# Minibinder variants against a bacterial WGR domain-containing protein

A loop methionine marks this site on a bacterial WGR domain-containing protein, alongside a glycine-rich strand and a helix lined with charged side chains. All structures and binding effects here are computed, and confirming them would take experiments.

Target sequence: MKLYKRIDSAIHFWETWDINEKKGAIHKGIVGKRGEYREVSSKLFSSFRKEIQKEIDDYCKDGYQEVEIEDHSTLLIEFLVDGMGTKEDVEKRTRLQDKMDDVLGWTGLGHCDGGSIGSGTMEVCCYVIDFETAKSVIQESLKNTEFSNYTRIFEEIEEYDEE

Starting binder: MSKSRLSLEQIWEAYLEAREEFLKTGKPVLIVVKIGDVTFYVEAEGSRSPMRIYFSRRRSARRR

Backbone model:
Amino acid sequence: MKLYKRIDSAIHFWETWDINEKKGAIHKGIVGKRGEYREVSSKLFSSFRKEIQKEIDDYCKDGYQEVEIEDHSTLLIEFLVDGMGTKEDVEKRTRLQDKMDDVLGWTGLGHCDGGSIGSGTMEVCCYVIDFETAKSVIQESLKNTEFSNYTRIFEEIEEYDEE
Amino acid sequence: MSKSRLSLEQIWEAYLEAREEFLKTGKPVLIVVKIGDVTFYVEAEGSRSPMRIYFSRRRSARRR
């Protein structure tokens, strides 16, 4: 679960996930920065899930809310490949997807899930709550890595003939 | 951070399978790869352009 609230000129995030049957994680901060991480463990008389649910309820009362996937920006990281790409290209795309999911997750920006290879290009597809902040964070994270040779980082915008 | 990661070998094998089957049949191909409780989809398809292979990691078919 991920919750967001705009406070002044910043977006604040709060998120939680299960670590195991006895522990959950809480990660919070300002979108674009690593934030603060802590764990909540089950105790003799209370479960971590109940304690985390109380915190969820408190953040929601304080104006935090979920952001639907449709309200995320679609961010693509593009590389040139030869035709359908090589085994090394497919593996590189996978490593990039994993790296971006970590980078975006730890900065509260979103997640990375998907992409494609073909017709002389390959891409990784990310879903982010703020495109410009995500692009800046991504560019910095890819400097001096095997991924620095991307051709562009851009927002995919759906064009409809809607009236 | 505790999200499952696909094996590079499993992804390459699924990519290659989708590519080869599409080249053989000319029909859309879907390969489903499962690692733990994570399901990934590798799809080969073409339109009027050359083949393109799509990867998606999430369980899109979750009850919605």

The binder's third strand pairs with target G115 and I117, while its helix lies against the target helix. Below, names such as M84 denote target residues unless marked as the binder's, and "position" always refers to the binder. Each variant is compared with the parent, the best design so far.

Variant 1 swaps I to Q at position 53 and R to Q at position 57, both in the third strand. The isoleucine rests on M84 and pairs with the I117 backbone; the arginine contacts D98, D101 and D113. Basically, the pair pushes predicted binding sharply downward. No reliable pose emerges, so lost nonpolar packing and lost charge are only plausible causes.

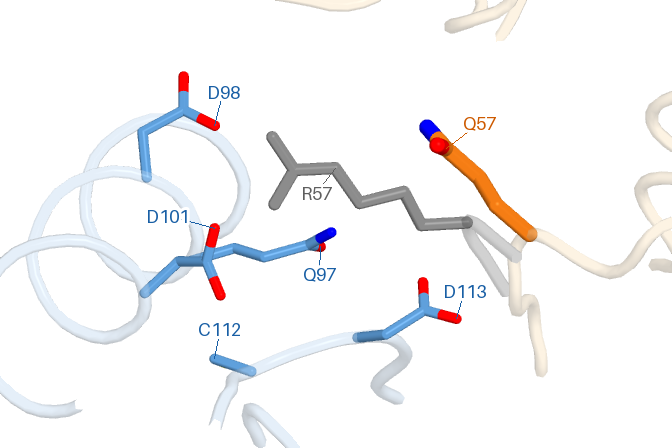
R to Q at position 57 near target D98, D101 and D113, with the old side chain gray, the new one orange and target residues blue. Only one of the repeated predictions is pictured each time, with dashes for its possible hydrogen bonds; the discussion ignores those that don't recur across predictions.

Variant 2 swaps W to D at position 12 and Y to M at position 15, in the helix. The tryptophan covers T86, K87 and V90; the tyrosine touches V90 and I117 and hydrogen-bonds to the M84 backbone. Here is the call: predicted binding is down. The complex cannot be placed with confidence, perhaps because the helix needs its aromatic surface to seat.

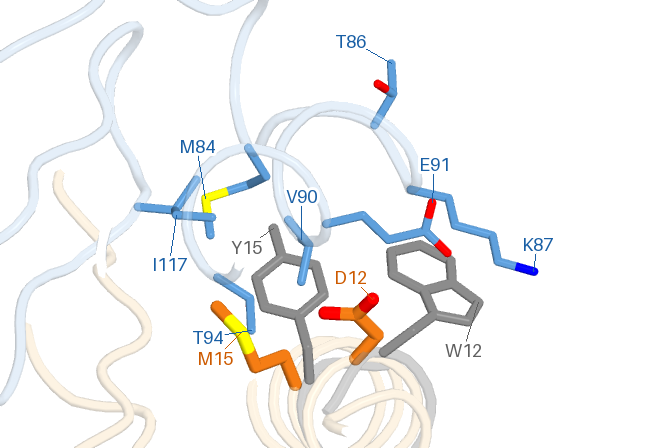
W to D at position 12 and Y to M at position 15, overlaid on the parent's pose near target M84, K87 and V90.

Variant 3 swaps F to L at positions 40 and 55. Position 40, in the second strand, has no lasting target contact; the ring at 55 lies against R93, S116 and I117. For modelled binding, the pair is beneficial, and this becomes the parent. Binder L55 keeps its backbone bond to G115 but leaves S116, while binder R52 gains a salt bridge to E123 and binder R57 loses its bridge to D101. The strand may settle differently, but neither swap can be credited alone.

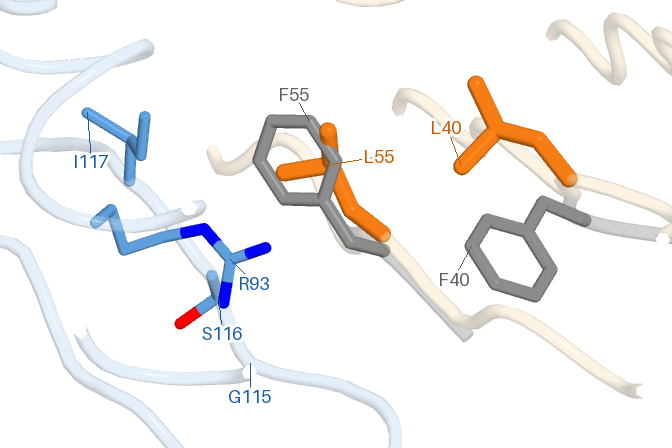
F to L at positions 55 and 40, with target R93, G115, S116 and I117.

Variant 4 swaps L to Y at helix position 8, where leucine touches E91 and T94. If tyrosine is introduced, the predicted verdict is impairment. It touches the same residues, but binder L55 loses R93, suggesting that the bulky ring disturbs the fit farther along.

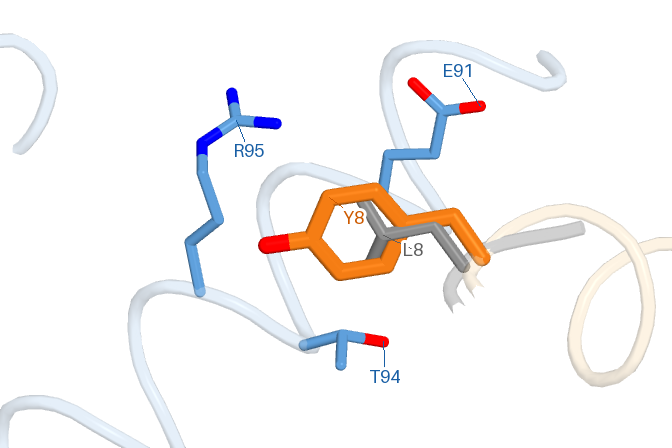
L to Y at position 8, with target E91, T94 and R95.

Variant 5 swaps M to Y at position 51, a third-strand residue resting on M84. The swap is likely a wash for computed binding, and the parent stays. Tyrosine also meets M84, so its ring apparently offers comparable packing.

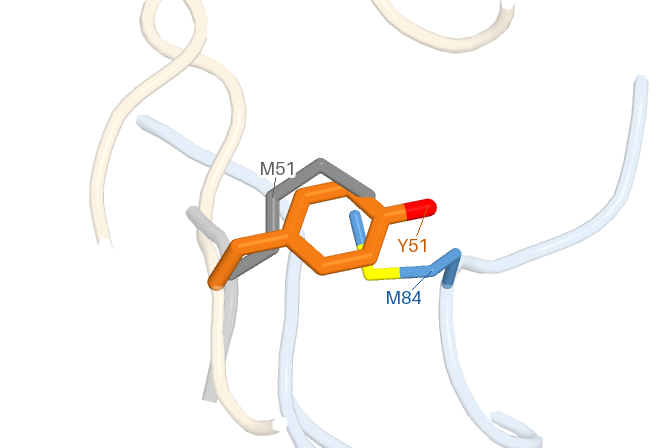
M to Y at position 51, with target M84.

Variant 6 swaps R to M at position 52. This third-strand arginine lies along S116 to G118, hydrogen-bonds to S116, T121 and the G118 backbone, and forms a salt bridge with E123. Basically, the swap pushes predicted binding far downward. Methionine retains only packing against G118, and the pose shifts. It probably fails because it has neither arginine's charge nor its hydrogen-bond donors.

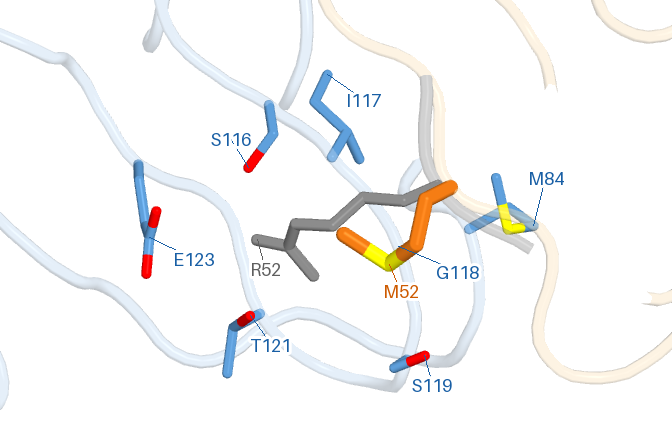
R to M at position 52, with target S116, G118, T121 and E123.

Variant 7 combines R to M at position 52 with R to N at position 57. The former arginine holds the network around S116; the latter engages D98 and the D113 backbone. The call for this pair: modelled binding is far down. Methionine touches G118 and S119, while asparagine keeps the D113 bond and trades D98 for a hydrogen bond to Q97. These contacts seem unable to replace the charged ones.

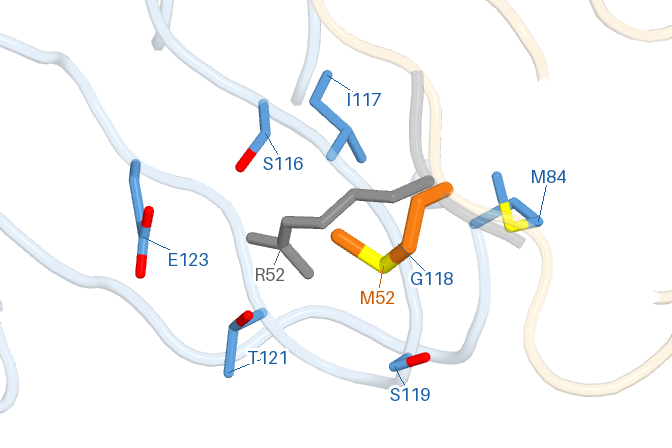
R to M at position 52, with target G118, S119 and E123.

Variant 8 swaps P to N at position 50, a loop residue that only grazes S119. For binding to the target, the swap is predicted to be beneficial, and it is carried forward. Asparagine hydrogen-bonds to S119, which proline's side chain cannot do, and this probably explains the gain.

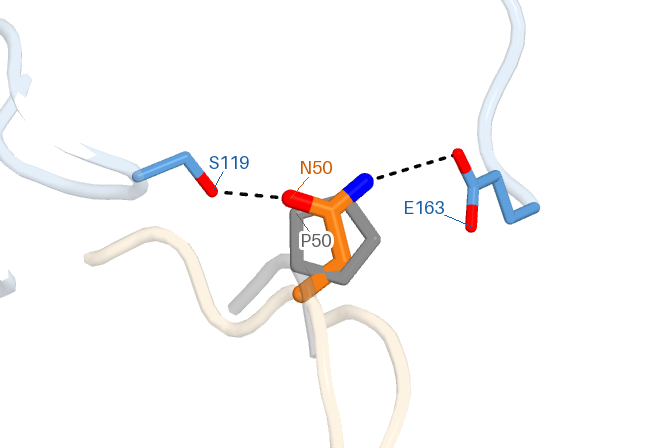
P to N at position 50, with target S119 and E163.

Variant 9 swaps E to S at position 45, a second-strand residue without a consistent target partner. With serine introduced, the computed verdict is no change, and the parent stays. Serine finds no partner either, which fits a position outside the interface.

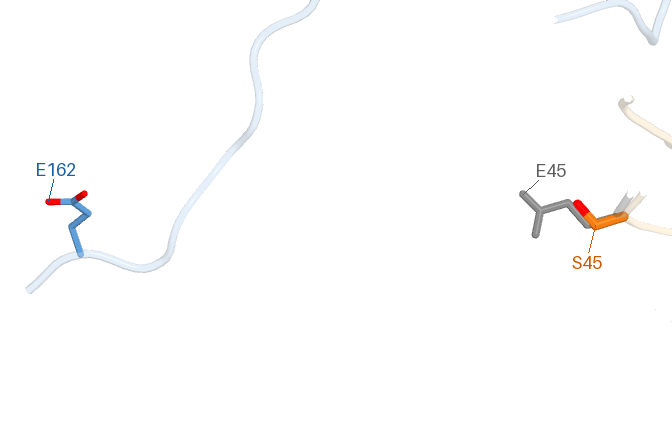
E to S at position 45, with target E162.

Variant 10 swaps Y to M at position 15 alone, where tyrosine contacts the M84 backbone, V90 and I117. This is likely a setback for modelled binding. Methionine keeps only V90, and binder L8 and I11 lose T94. The tyrosine's hydroxyl and ring appear to tie the helix to both the target loop and strand.

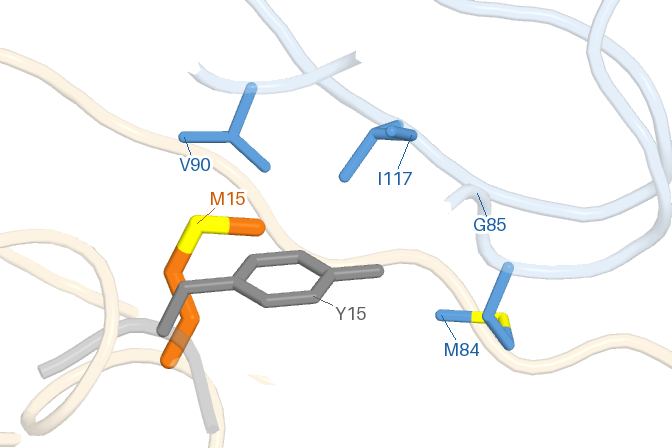
Y to M at position 15, with target M84, V90 and I117.

Variant 11 swaps W to I at position 12 and R to T at position 63. The tryptophan covers T86, K87 and V90; the arginine, in the tail, forms a salt bridge with D113. Basically, the pair pushes expected binding downward. Isoleucine touches K87 and E91, threonine has no stable partner, and binder E9 loses its bridge to K87. A smaller packing surface, the missing tail charge, or both could be responsible.

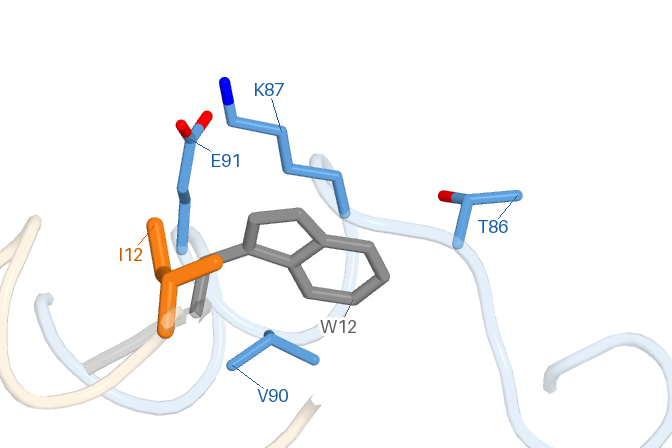
W to I at position 12, with target T86, K87, V90 and E91.

Variant 12 swaps E to D at helix position 9, where glutamate pairs with K87 and sits near the like-charged E91. Here the call is that predicted binding is flat, so the parent stays. Aspartate keeps both the attraction and the repulsion, suggesting that side-chain length matters little.

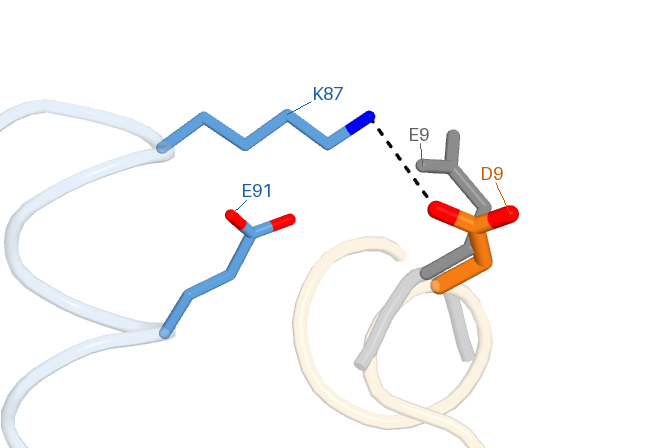
E to D at position 9, with target K87 and E91.

Variant 13 swaps R to N at position 52 and I to T at position 53. The arginine bonds to S116, G118, T121 and E123; the isoleucine meets M84 and I117. For computed binding, the pair is strongly detrimental. There is no dependable pose to inspect, but asparagine is short and uncharged, and threonine would presumably offer M84 less nonpolar surface.

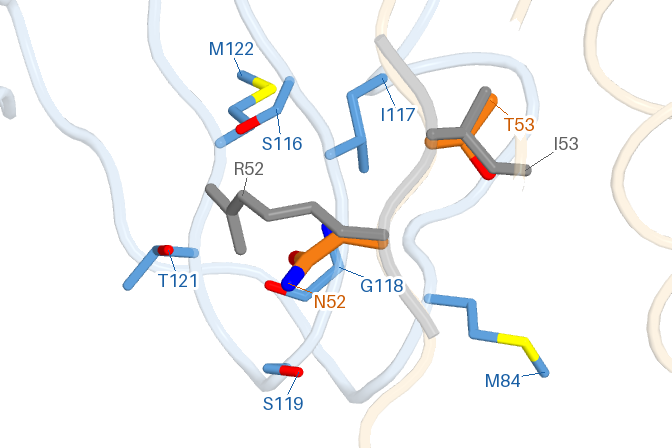
R to N at position 52 and I to T at position 53, with target M84, S116, I117 and T121.

Variant 14 swaps R to Q at position 52 and R to A at position 57, whose salt-bridge partners are E123 and D98 respectively. If both are introduced, the predicted verdict is severe impairment. Glutamine still bonds to S116 and touches G118, and alanine pairs with the D113 backbone. Neither forms a salt bridge, which again suggests that neutral contacts are insufficient here.

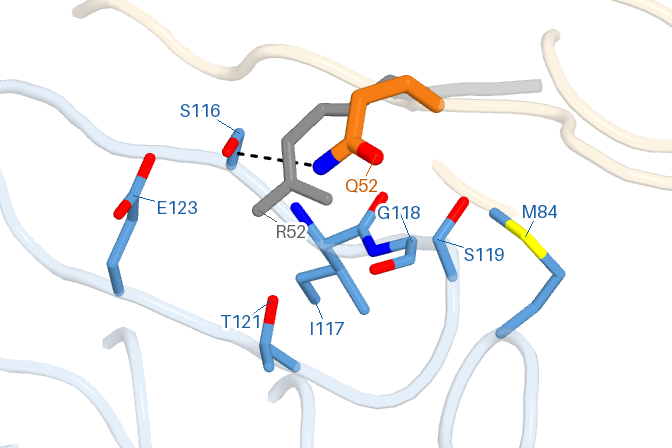
R to Q at position 52, with target S116, G118, T121 and E123.

Variant 15 swaps L to D at position 8 and Q to E at position 10, both in the helix. The leucine touches E91 and T94; the glutamine has no regular contact. The pair is likely a wash for predicted binding and is not kept. Aspartate lies against E91 despite their like charges, and glutamate stays unengaged. Position 8 seems not to require a nonpolar side chain.

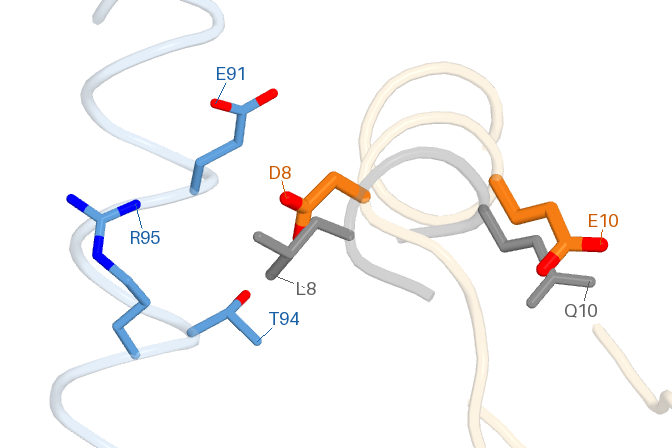
L to D at position 8 and Q to E at position 10, with target E91, T94 and R95.

Variant 16 swaps L to D at position 8 and L to F at position 55. The first leucine touches E91 and T94; the second meets I117 and the G115 backbone. Basically, the pair pushes modelled binding upward, and this becomes the parent. Aspartate again sits against E91, while phenylalanine adds packing with R93 and S116. Given variant 15, the broader ring is a plausible cause, though it is not tested alone and variant 3 improved while removing it.

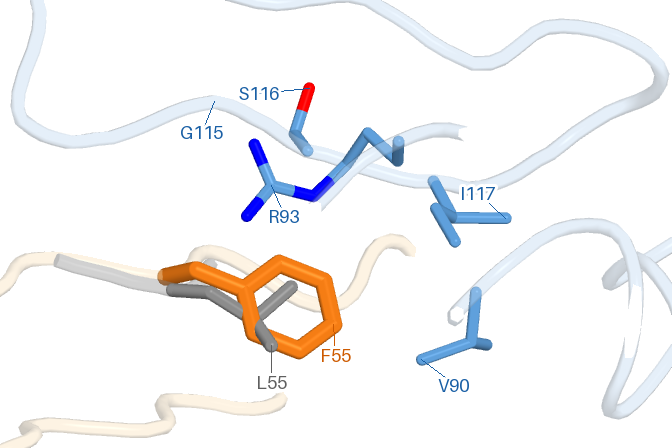
L to F at position 55, with target R93, G115, S116 and I117.

Variant 17 swaps W to P at position 12 and N to W at position 50. The old tryptophan covers T86, K87 and V90, and the asparagine bonds to S119. Here is the call: expected binding is sharply down. The binder shifts, with proline against K87 and E91 and the new tryptophan just brushing S119. Lost packing, a helix distorted by proline and the missing hydrogen bond may all contribute.

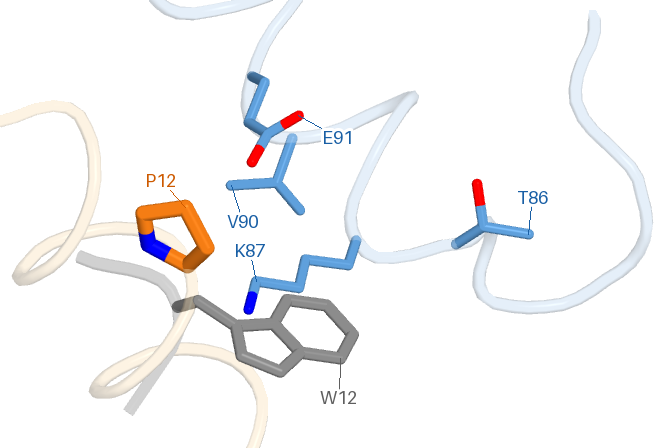
W to P at position 12, with target T86, K87, V90 and E91.

Variant 18 swaps M to I at position 51 and R to K at position 57. The methionine touches M84; the arginine engages D98 and D113. For predicted binding, the pair is detrimental. Isoleucine still meets M84, and lysine keeps a backbone hydrogen bond to D113 but misses D98. Positive charge alone may be insufficient at 57, although the isoleucine could also matter.

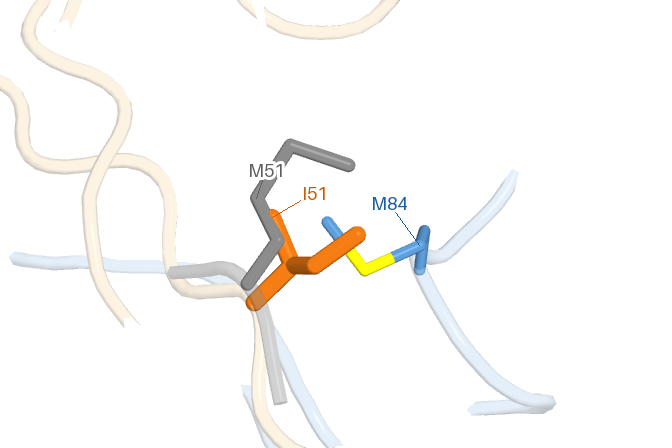
M to I at position 51, with target M84.

The best design overall is variant 16, which has a confidently modelled interface and is predicted to bind far better than the start. It carries L to D at position 8, F to L at position 40 and P to N at position 50.

Final binder: MSKSRLSDEQIWEAYLEAREEFLKTGKPVLIVVKIGDVTLYVEAEGSRSNMRIYFSRRRSARRR

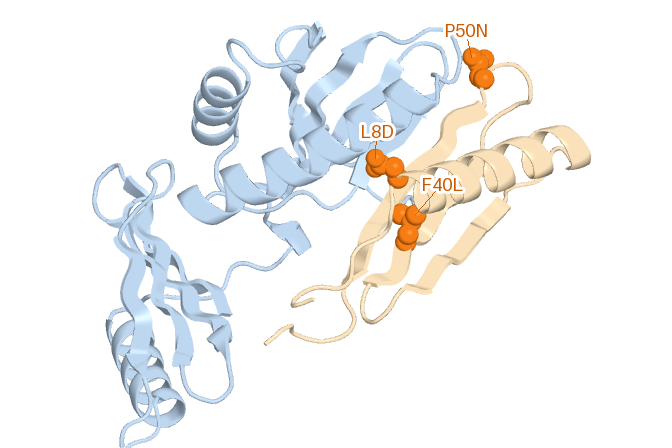
The whole final complex, with the target pale blue, the binder pale orange and side chains that differ from the start as orange spheres.

The predictions favor a binder strand paired with target G115 and I117, with arginine at position 52 reaching S116, T121 and E123. They also favor asparagine at 50 for S119 and tyrosine at 15 for the M84 backbone, V90 and I117. Combined swaps give less direct support to tryptophan at 12, isoleucine at 53 against M84, and arginine at 57 facing D98. Position 55 suits a nonpolar side chain, with phenylalanine in the best design. There is latitude for aspartate at 8 or 9, serine at 45 and tyrosine at 51. The predictions argue against a bulky ring at 8, removing the aromatics at 12 and 15, polar residues at 53, and replacing the arginine at 57 or, most clearly, at 52.